# Variants of a minibinder against ribosomal protein uL18

The target is the bacterial large ribosomal subunit protein uL18.

Target sequence: MITKVDRNAVRKKRHARVRKKIFGTAERPRLNVFRSNKHIYAQIIDDMKAVTIVSASTLDKEFDLESTGNIEAAKKVGELVAKRALEKGIKKVVFDRGGYLYHGRVKALADAAREAGLEF

Starting binder sequence: MRERLLRELEELERDKDFKRKAKEGRKLAKFIGRKIVDQGDDEERIDKTQMYVSEVSGAVAVVADNPDPEEKEKYFREAAARLRELVELLQ

Here is the predicted structure of the unmutated complex.
């Protein structure tokens, strides 16, 4: 009878899954997206160490588009952050859309990061 | 615990080193977020916690990376506001 399985173990597993949704780790860091007034930022974060592993933004010298706040800019930032992550051996991430809806620039960044090789 | 965390945040708001503010702001969000999650599994509370931790992470990226001091100050104030909301979620 399955109803007598250790409920403490089930609760601990649920809590672990919730923590994974909130926090990235070294093995599966968090891809965070942020939009300021003029710029788009992406960071890959090890939340356990509170360290940014790689980042990309429309402020980078490698960013050579004239516009910094549109869908093309978001795609380029996603591509850049993904390439930098892959160079450090990071392939699996947890995508964090923050308080943004998953469309427009946020979706474009995520799609470009996936096309460049990140898994999430 | 709340009062100690609010004092730490007030001290951080007065810090003039933006790289340290960004790093310590991220650490505070992680610490408080873990405490909230460890206190229970209420889905609404967990969803708010995830949202606020993400907003701090994004705002402190501007603080660390943007060269404009006015942008750094603006986005640290936003990070601090989200950190206060996280403290309010603690039981």
């Amino acid at each position: 009878m399955i109803t007598k399985v250790d409920r403490n173990a089930v609760r601990k597993k649920r809590h672990a899954r919730v923590r994974k949704k909130i926090f990235g780790t070294a093995e599966r860091p968090r891809l965070n997206v942020f939009r300021s007034n003029k710029h788009i930022y992406a960071q890959i974060i090890d939340d356990m160490k509170a360290v940014t592993i790689v980042s990309a933004s429309t402020l980078d010298k490698e960013f050579d588009l004239e516009s910094t706040g549109n869908i093309e800019a978001a795609k380029k930032v996603g591509e850049l952050v993904a390439k930098r992550a892959l160079e450090k051996g990071i392939k699996k991430v947890v995508f964090d859309r923050g308080g943004y809806l998953y469309h427009g620039r946020v979706k474009a960044l995520a799609d470009a990061a996936r096309e460049a090789g990140l898994e999430f | 615990m709340r009062e100690r965390l609010l004092r730490e945040l007030e001290e951080l708001e007065r810090d003039k080193d933006f790289k340290r503010k960004a790093k310590e702001g991220r650490k505070l969000a992680k610490f408080i977020g873990r405490k909230i999650v460890d206190q229970g599994d209420d889905e609404e509370r967990i969803d708010k916690t995830q949202m606020y931790v993400s907003e701090v992470s994004g705002a402190v990226a501007v603080v660390a990376d943007n060269p404009d001091p006015e942008e750094k100050e603006k986005y640290f104030r936003e990070a601090a506001a989200r950190l206060r909301e996280l403290v309010e979620l603690l039981q």

Every structure and outcome here reflects a computer prediction of the interface, and none is a laboratory measurement.

## Ala59→Leu

Q: What does Ala59→Leu, in the binder's third helix, do to the starting design?

A: Computed binding goes down. Ala59 only grazes target Phe34, and with leucine the binder can no longer be placed reliably. The branched side chain may fit poorly here. The starting design remains the incumbent, the best so far.

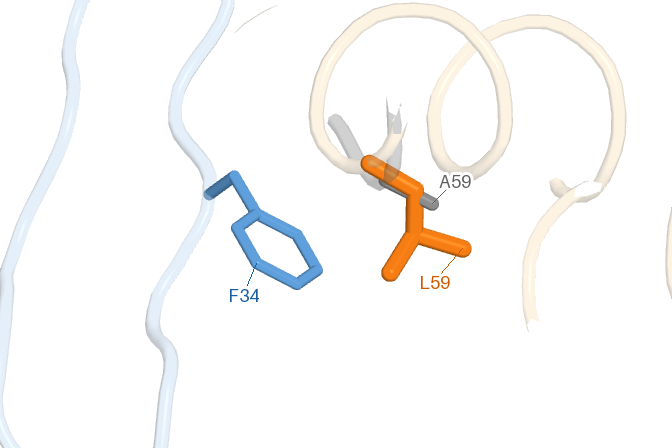
Ala59→Leu beside target Phe34, with the old side chain gray, the new one orange and the target blue. Dashes in these pictures mark polar contacts in a single prediction; the description keeps to bonds found in a majority of the models.

## Val62→Lys

Q: How does Val62→Lys, also in helix 3, fare?

A: The modelled interaction gets much weaker. Val62 rests against target Phe34 and Tyr41, whereas the lysine variant has no dependable bound arrangement. Burying a charge against two aromatic rings is probably costly, and valine stays.

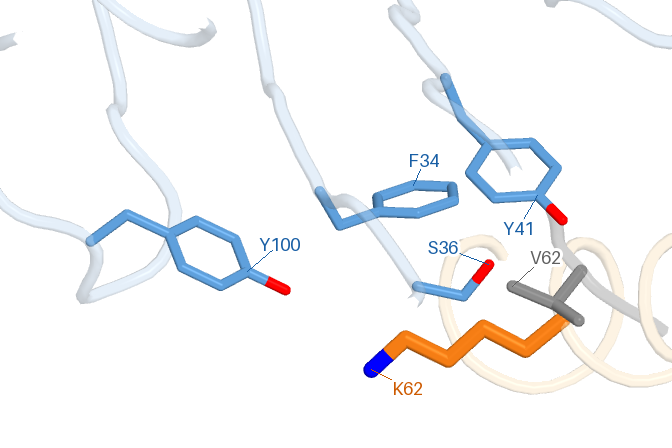
Val62→Lys with target Phe34, Ser36, Tyr41 and Tyr100.

## Gln50→Thr + Asp65→Leu

Q: What happens when Gln50→Thr + Asp65→Leu alters helix 3 in two places?

A: Computed binding rises sharply, and this variant becomes the incumbent. Gln50 lies against target Lys21 and Ile22, while threonine keeps only Ile22. Asp65 skims target Tyr41, Ser55 and Leu59, while leucine settles onto Tyr41. Binder Ser54 also gains a hydrogen bond to target Asn32. Covering an aromatic ring with a nonpolar side chain plausibly helps, but neither change is tested alone.

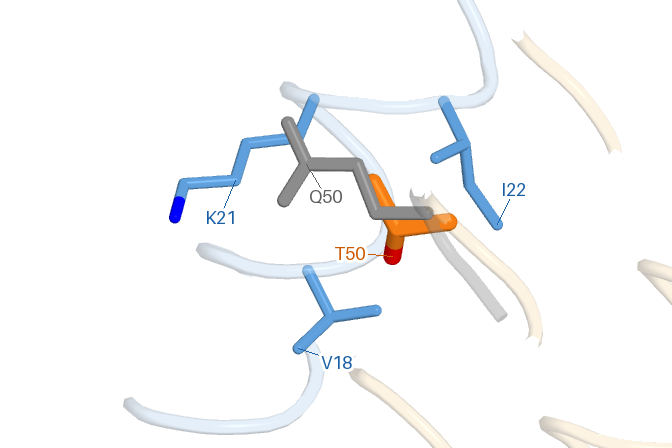
Gln50→Thr with target Val18, Lys21 and Ile22.

## Ala61→Arg

Q: Does Ala61→Arg in helix 3 help or hurt?

A: It is expected to hurt, and is dropped. Alanine contacts target Gln43; arginine adds Thr52 and a hydrogen bond to Ser55. Binder Arg26 gains a hydrogen bond to target Thr52, but binder Asp41 and Asn66 lose contact with target Arg11 and Leu59, respectively. The new bonds may not repay the cost of confining a long, charged side chain.

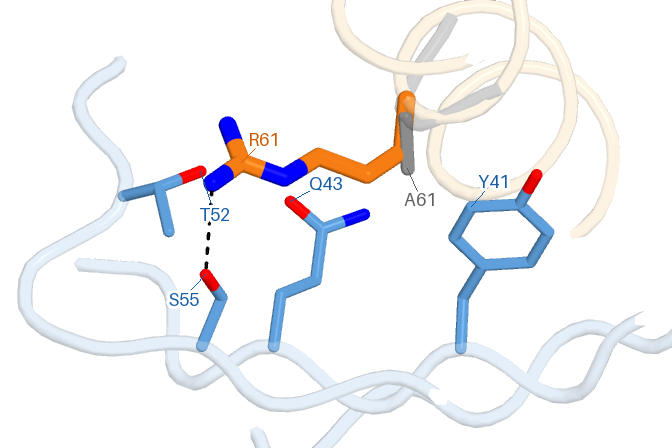
Ala61→Arg with target Tyr41, Gln43, Thr52 and Ser55.

## Asp38→Leu + Tyr75→Gln

Q: What follows from Asp38→Leu + Tyr75→Gln, in helices 2 and 4?

A: Computed binding falls steeply, so the incumbent stands. Asp38 forms a salt bridge with target Arg19. Tyr75 lies against target Phe34 and Ser36 and hydrogen-bonds to the Asn37 backbone. With both replaced, the prediction finds no convincing placement. Either loss, or both, could be responsible.

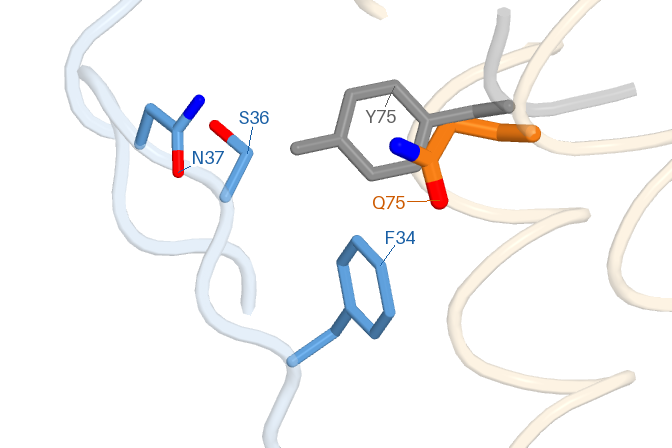
Tyr75→Gln with target Phe34, Ser36 and Asn37.

## Arg26→Leu

Q: How does Arg26→Leu in helix 2 compare with the incumbent?

A: The modelled interaction gets stronger, and the change is kept. Arginine's hydrogen bond to target Gln43 gives way to leucine's contacts with target Ala50 and Val51. Binder Val37 also meets target Phe23. The nonpolar patch at Ala50 and Val51 seems to reward hydrophobic cover more than the lost polar bond was worth.

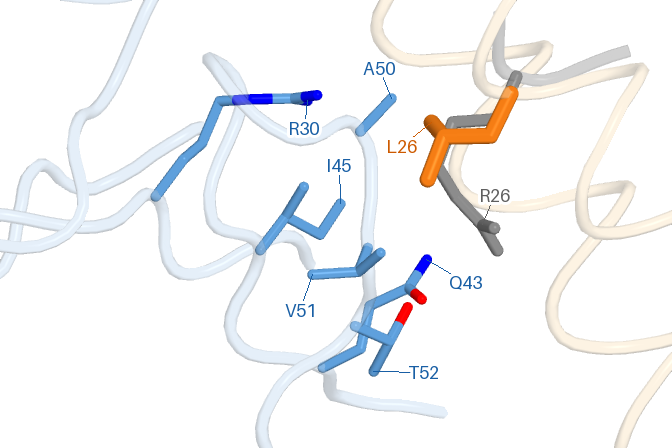
Arg26→Leu with target Arg30, Gln43, Ile45, Ala50, Val51 and Thr52.

## Ser57→Tyr + Ala61→His

Q: What if Ser57→Tyr + Ala61→His puts two rings on helix 3?

A: The pair is expected to hurt badly, and is discarded. Tyrosine loses serine's hydrogen bond to target Arg30, though it touches Arg30, Ile45 and Asp47 and hydrogen-bonds to the last. Histidine adds target Tyr41 to alanine's Gln43 contact. Among other shifts, binder Leu26 leaves target Val51, and binder Arg34 nears the similarly charged target Arg19. The added bulk may displace helix 2, but neither ring can be singled out.

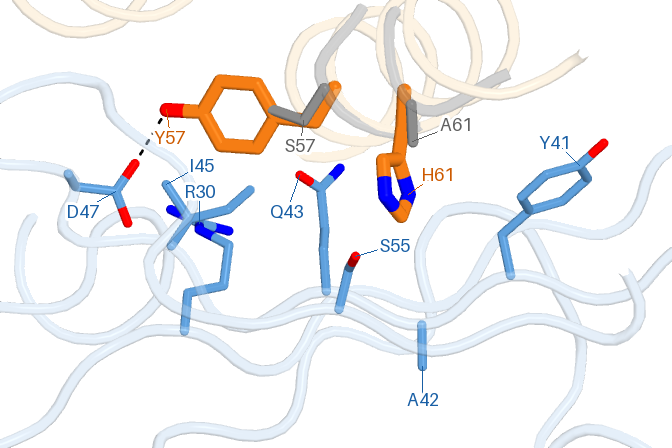
Ser57→Tyr + Ala61→His with target Arg30, Tyr41, Gln43, Ile45 and Asp47.

## Glu55→Lys

Q: What comes of reversing a charge in helix 3 with Glu55→Lys?

A: Computed binding goes down a long way, so glutamate stays. Glu55 merely brushes target Phe34, and lysine brushes Phe34 and Gly98. Binder Ser54 loses its hydrogen bond to target Asn32, and binder Leu26 leaves target Val51, although salt bridges form with target Arg11 and Arg14. The direct contacts do not explain so large a drop; an extra positive charge may be unwelcome near this basic target.

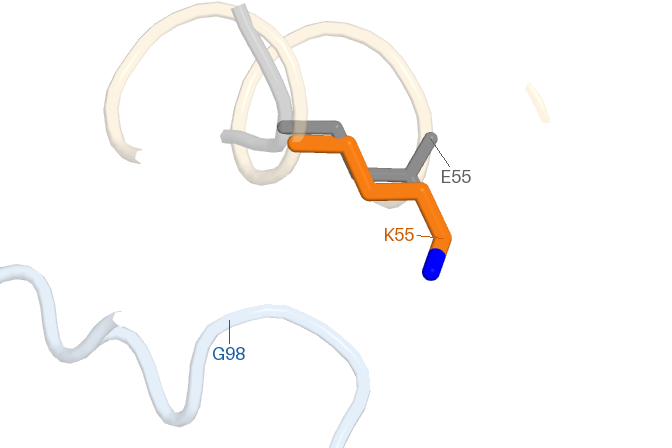
Glu55→Lys with target Gly98.

## Arg14→Asn + Val53→Thr

Q: How does Arg14→Asn + Val53→Thr, in binder helices 1 and 3, turn out?

A: The modelled interaction weakens, and neither change is kept. Binder position 14 has no consistent target contact in either form. Val53 lightly touches target Arg30, and threonine lightly touches target Ile22. Binder Leu26 again loses target Val51, but these sparse contacts leave the cause unclear.

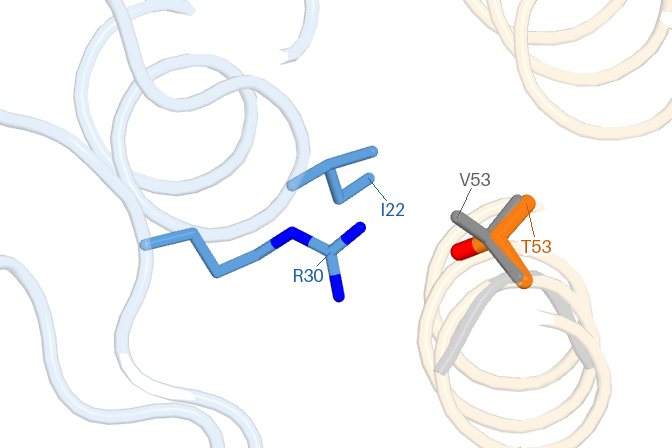
Val53→Thr with target Ile22 and Arg30.

## Ala61→Leu

Q: What is the effect of Ala61→Leu in helix 3?

A: Computed binding goes up, giving a new incumbent. Where alanine reaches only target Gln43, leucine spans Tyr41, Gln43 and Ser55. Helix 2 contacts shift too: binder Val37 meets target Val18, and binder Lys30 moves away from the like charge of target Arg30. Size alone seems insufficient, given the arginine and histidine variants. Leucine probably fills this space over the target's strands without burying a polar group.

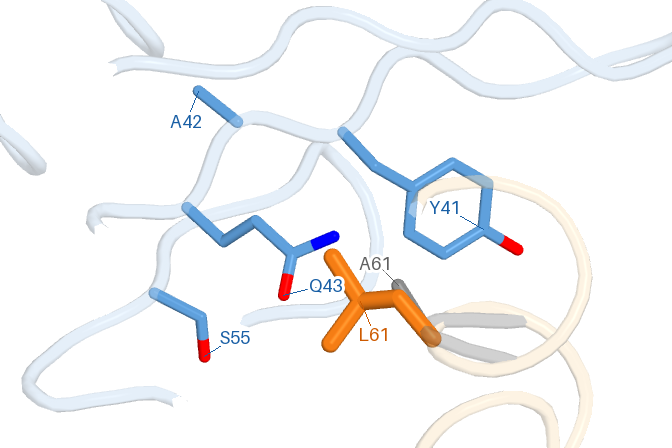
Ala61→Leu with target Tyr41, Ala42, Gln43 and Ser55.

## Val37→Leu

Q: What does Val37→Leu do in helix 2?

A: This change is expected to hurt, so valine remains. Val37 sits against target Val18. Leucine instead contacts target Arg19, Ile22 and Phe23, and its backbone hydrogen-bonds to His15. Binder Asp41 loses its salt bridge to target Arg14, while binder Lys30 gains one to target Asp47 but returns near target Arg30. The larger residue may seat the helix less favorably despite touching more.

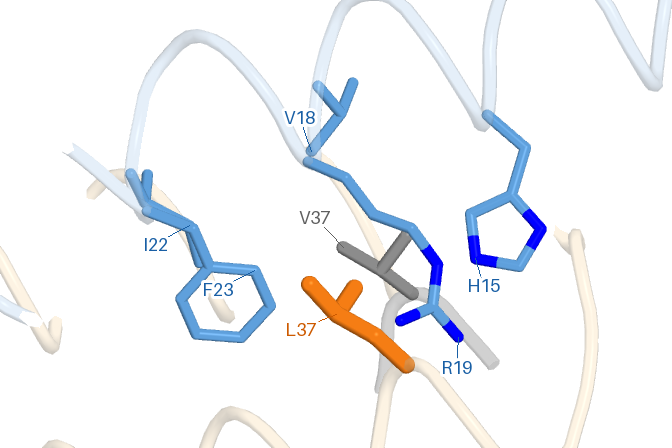
Val37→Leu with target His15, Val18, Arg19, Ile22 and Phe23.

## Asp38→Leu + Lys74→Arg

Q: Where does Asp38→Leu + Lys74→Arg, in helices 2 and 4, leave the design?

A: Computed binding is about the same, and the incumbent holds. Leucine gives up the salt bridge to target Arg19, while arginine turns a faint contact with target Asn37 into a hydrogen bond. The effects could cancel or both be small. This suggests, without proving it, that losing Tyr75 drove the fall with Asp38→Leu + Tyr75→Gln.

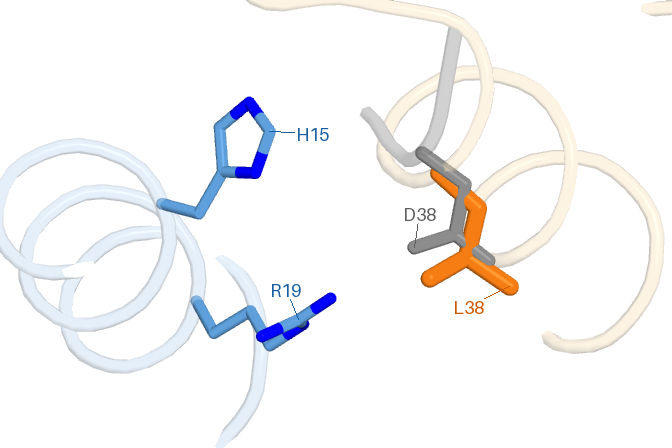
Asp38→Leu with target His15 and Arg19.

## Lys30→Ile

Q: How does the design respond to Lys30→Ile in helix 2?

A: The modelled interaction strengthens, and isoleucine is carried forward. Both residues lie against target Asp47 and Ala50, but lysine's hydrogen bond to the Asp47 backbone disappears, as does binder Leu26's contact with Ala50. No added contact explains the gain. Isoleucine may cover the same surface without bringing a positive charge into the neighborhood of target Arg30.

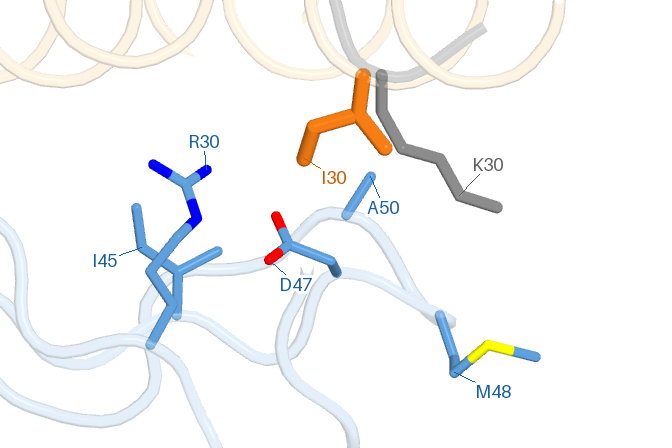
Lys30→Ile with target Arg30, Ile45, Asp47, Met48 and Ala50.

## Gly40→Leu + Met51→Leu

Q: What about Gly40→Leu + Met51→Leu, in a binder loop and helix 3?

A: Computed binding hardly moves, and the pair is set aside. Leu40 rests on target His15, which glycine only grazes. Met51 sits against target Gly99, whereas Leu51 just skims Gly98 and Gly99. Binder Tyr75 also loses its hydrogen bond to target Asn37. Small gains and losses may balance.

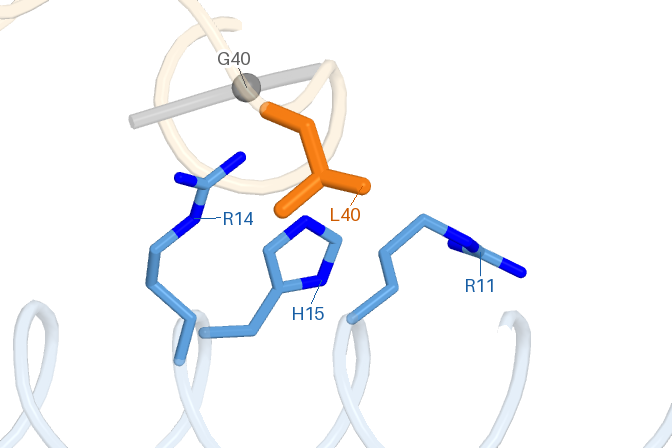
Gly40→Leu with target Arg11, Arg14 and His15.

## Asp41→Gln

Q: What happens with Asp41→Gln in the same loop?

A: The modelled interaction stays roughly level, and aspartate is retained. Asp41 forms a salt bridge with target Arg14, while glutamine has no lasting target contact. Binder Tyr75's hydrogen bond to target Asn37 goes too. The bridge apparently contributes little, as is common when water competes for charged groups.

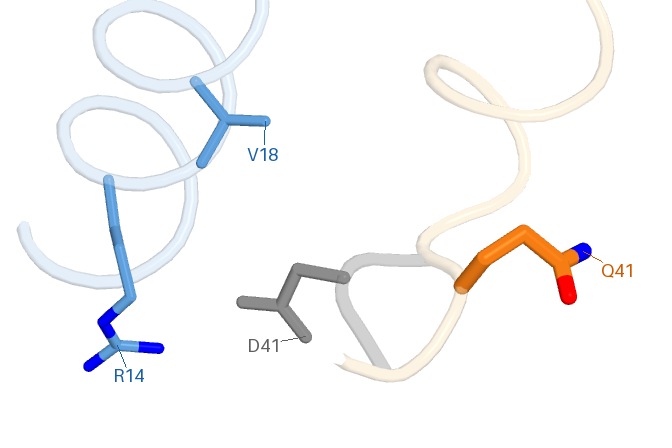
Asp41→Gln with target Arg14 and Val18.

## Val37→Thr

Q: How does Val37→Thr in helix 2 fare?

A: It is expected neither to help nor to hurt, so the incumbent stays. Valine's contact with target Val18 gives way to glancing contacts with His15, Arg19, Ile22 and Phe23. Threonine is about valine's size, so, taken with the leucine variant, this suggests that size matters more here than polarity.

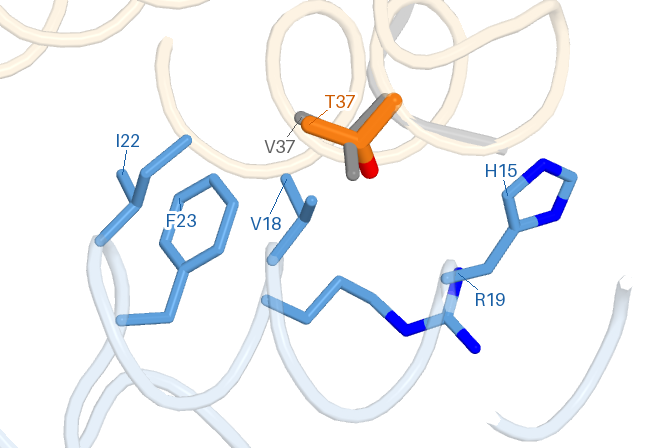
Val37→Thr with target His15, Val18, Arg19, Ile22 and Phe23.

## Ala59→Gly

Q: What does removing a methyl group from helix 3 with Ala59→Gly do?

A: Computed binding is essentially unchanged, and alanine stays. In this incumbent Ala59 lies against target Phe34, which glycine scarcely reaches. Binder Asp41 picks up a contact with target His15. The methyl seems dispensable, perhaps because binder Val62 and Tyr75 also cover Phe34.

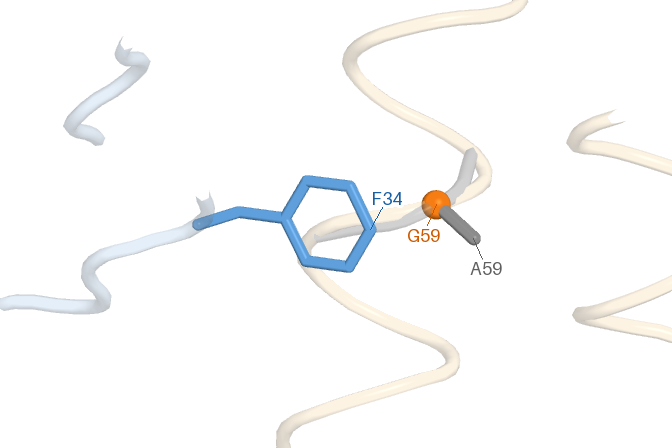
Ala59→Gly with target Phe34.

## Ala59→Met

Q: And what does Ala59→Met do at that position?

A: The modelled interaction is about as strong as before, and the change is not adopted. Methionine keeps the contact with target Phe34. Binder Val37 gains target Arg19, while binder Tyr75 loses its hydrogen bond to target Asn37. Bulk alone thus seems not to explain the Ala59→Leu result: methionine is more flexible, and leucine was tried in a different design.

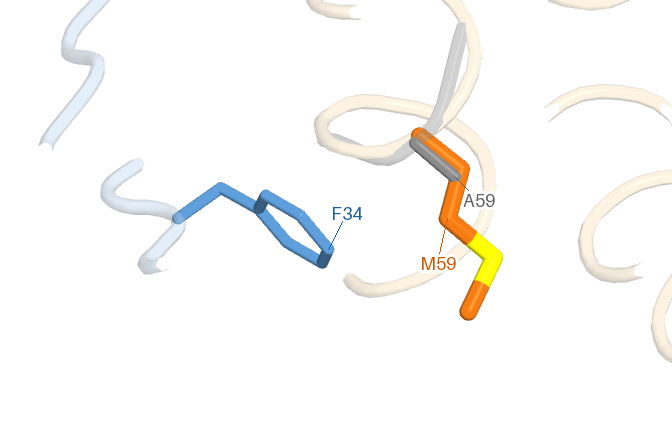
Ala59→Met with target Phe34.

## The resulting design and what uL18 wants

The best design overall carries Arg26→Leu + Lys30→Ile + Gln50→Thr + Ala61→Leu + Asp65→Leu. Its computed binding is far stronger than that of the start, and its interface is predicted with confidence.

Final sequence: MRERLLRELEELERDKDFKRKAKEGLKLAIFIGRKIVDQGDDEERIDKTTMYVSEVSGAVLVVALNPDPEEKEKYFREAAARLRELVELLQ

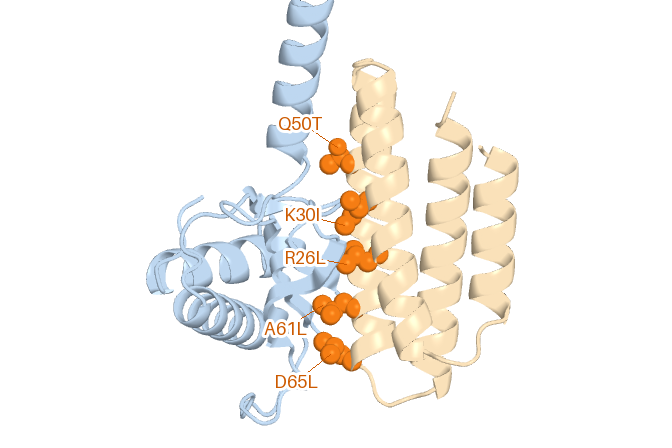
The whole final complex, with the target pale blue, the binder pale orange and side chains that differ from the start as orange spheres.

The predictions favor nonpolar cover over the target's strands. Binder Leu61, Val62 and Leu65 gather around target Tyr41, while binder Val62 and the aromatic Tyr75 cover target Phe34. Single changes support positions 61 and 62; the evidence for 65 and 75 comes only from pairs. In helix 2, aliphatic Leu26 and Ile30 are preferred to positive residues against the target's stretch from Ile45 to Val51.

Small polar residues complete the modelled interface: binder Ser54 hydrogen-bonds to target Asn32 and Asp96, and binder Ser57 to target Arg30, though neither is varied alone. Binder position 37 favors a valine-sized side chain, and position 59 accepts glycine, alanine or methionine. The salt bridge from binder Asp41, and possibly that from Asp38, appears optional.

On the binder, the predictions argue against positive charge at 55, 61 and 62, leucine at 37 and perhaps 59, and rings at 57 and 61 together. They favor side chains that suit the local size and chemistry over those that simply reach more of the target.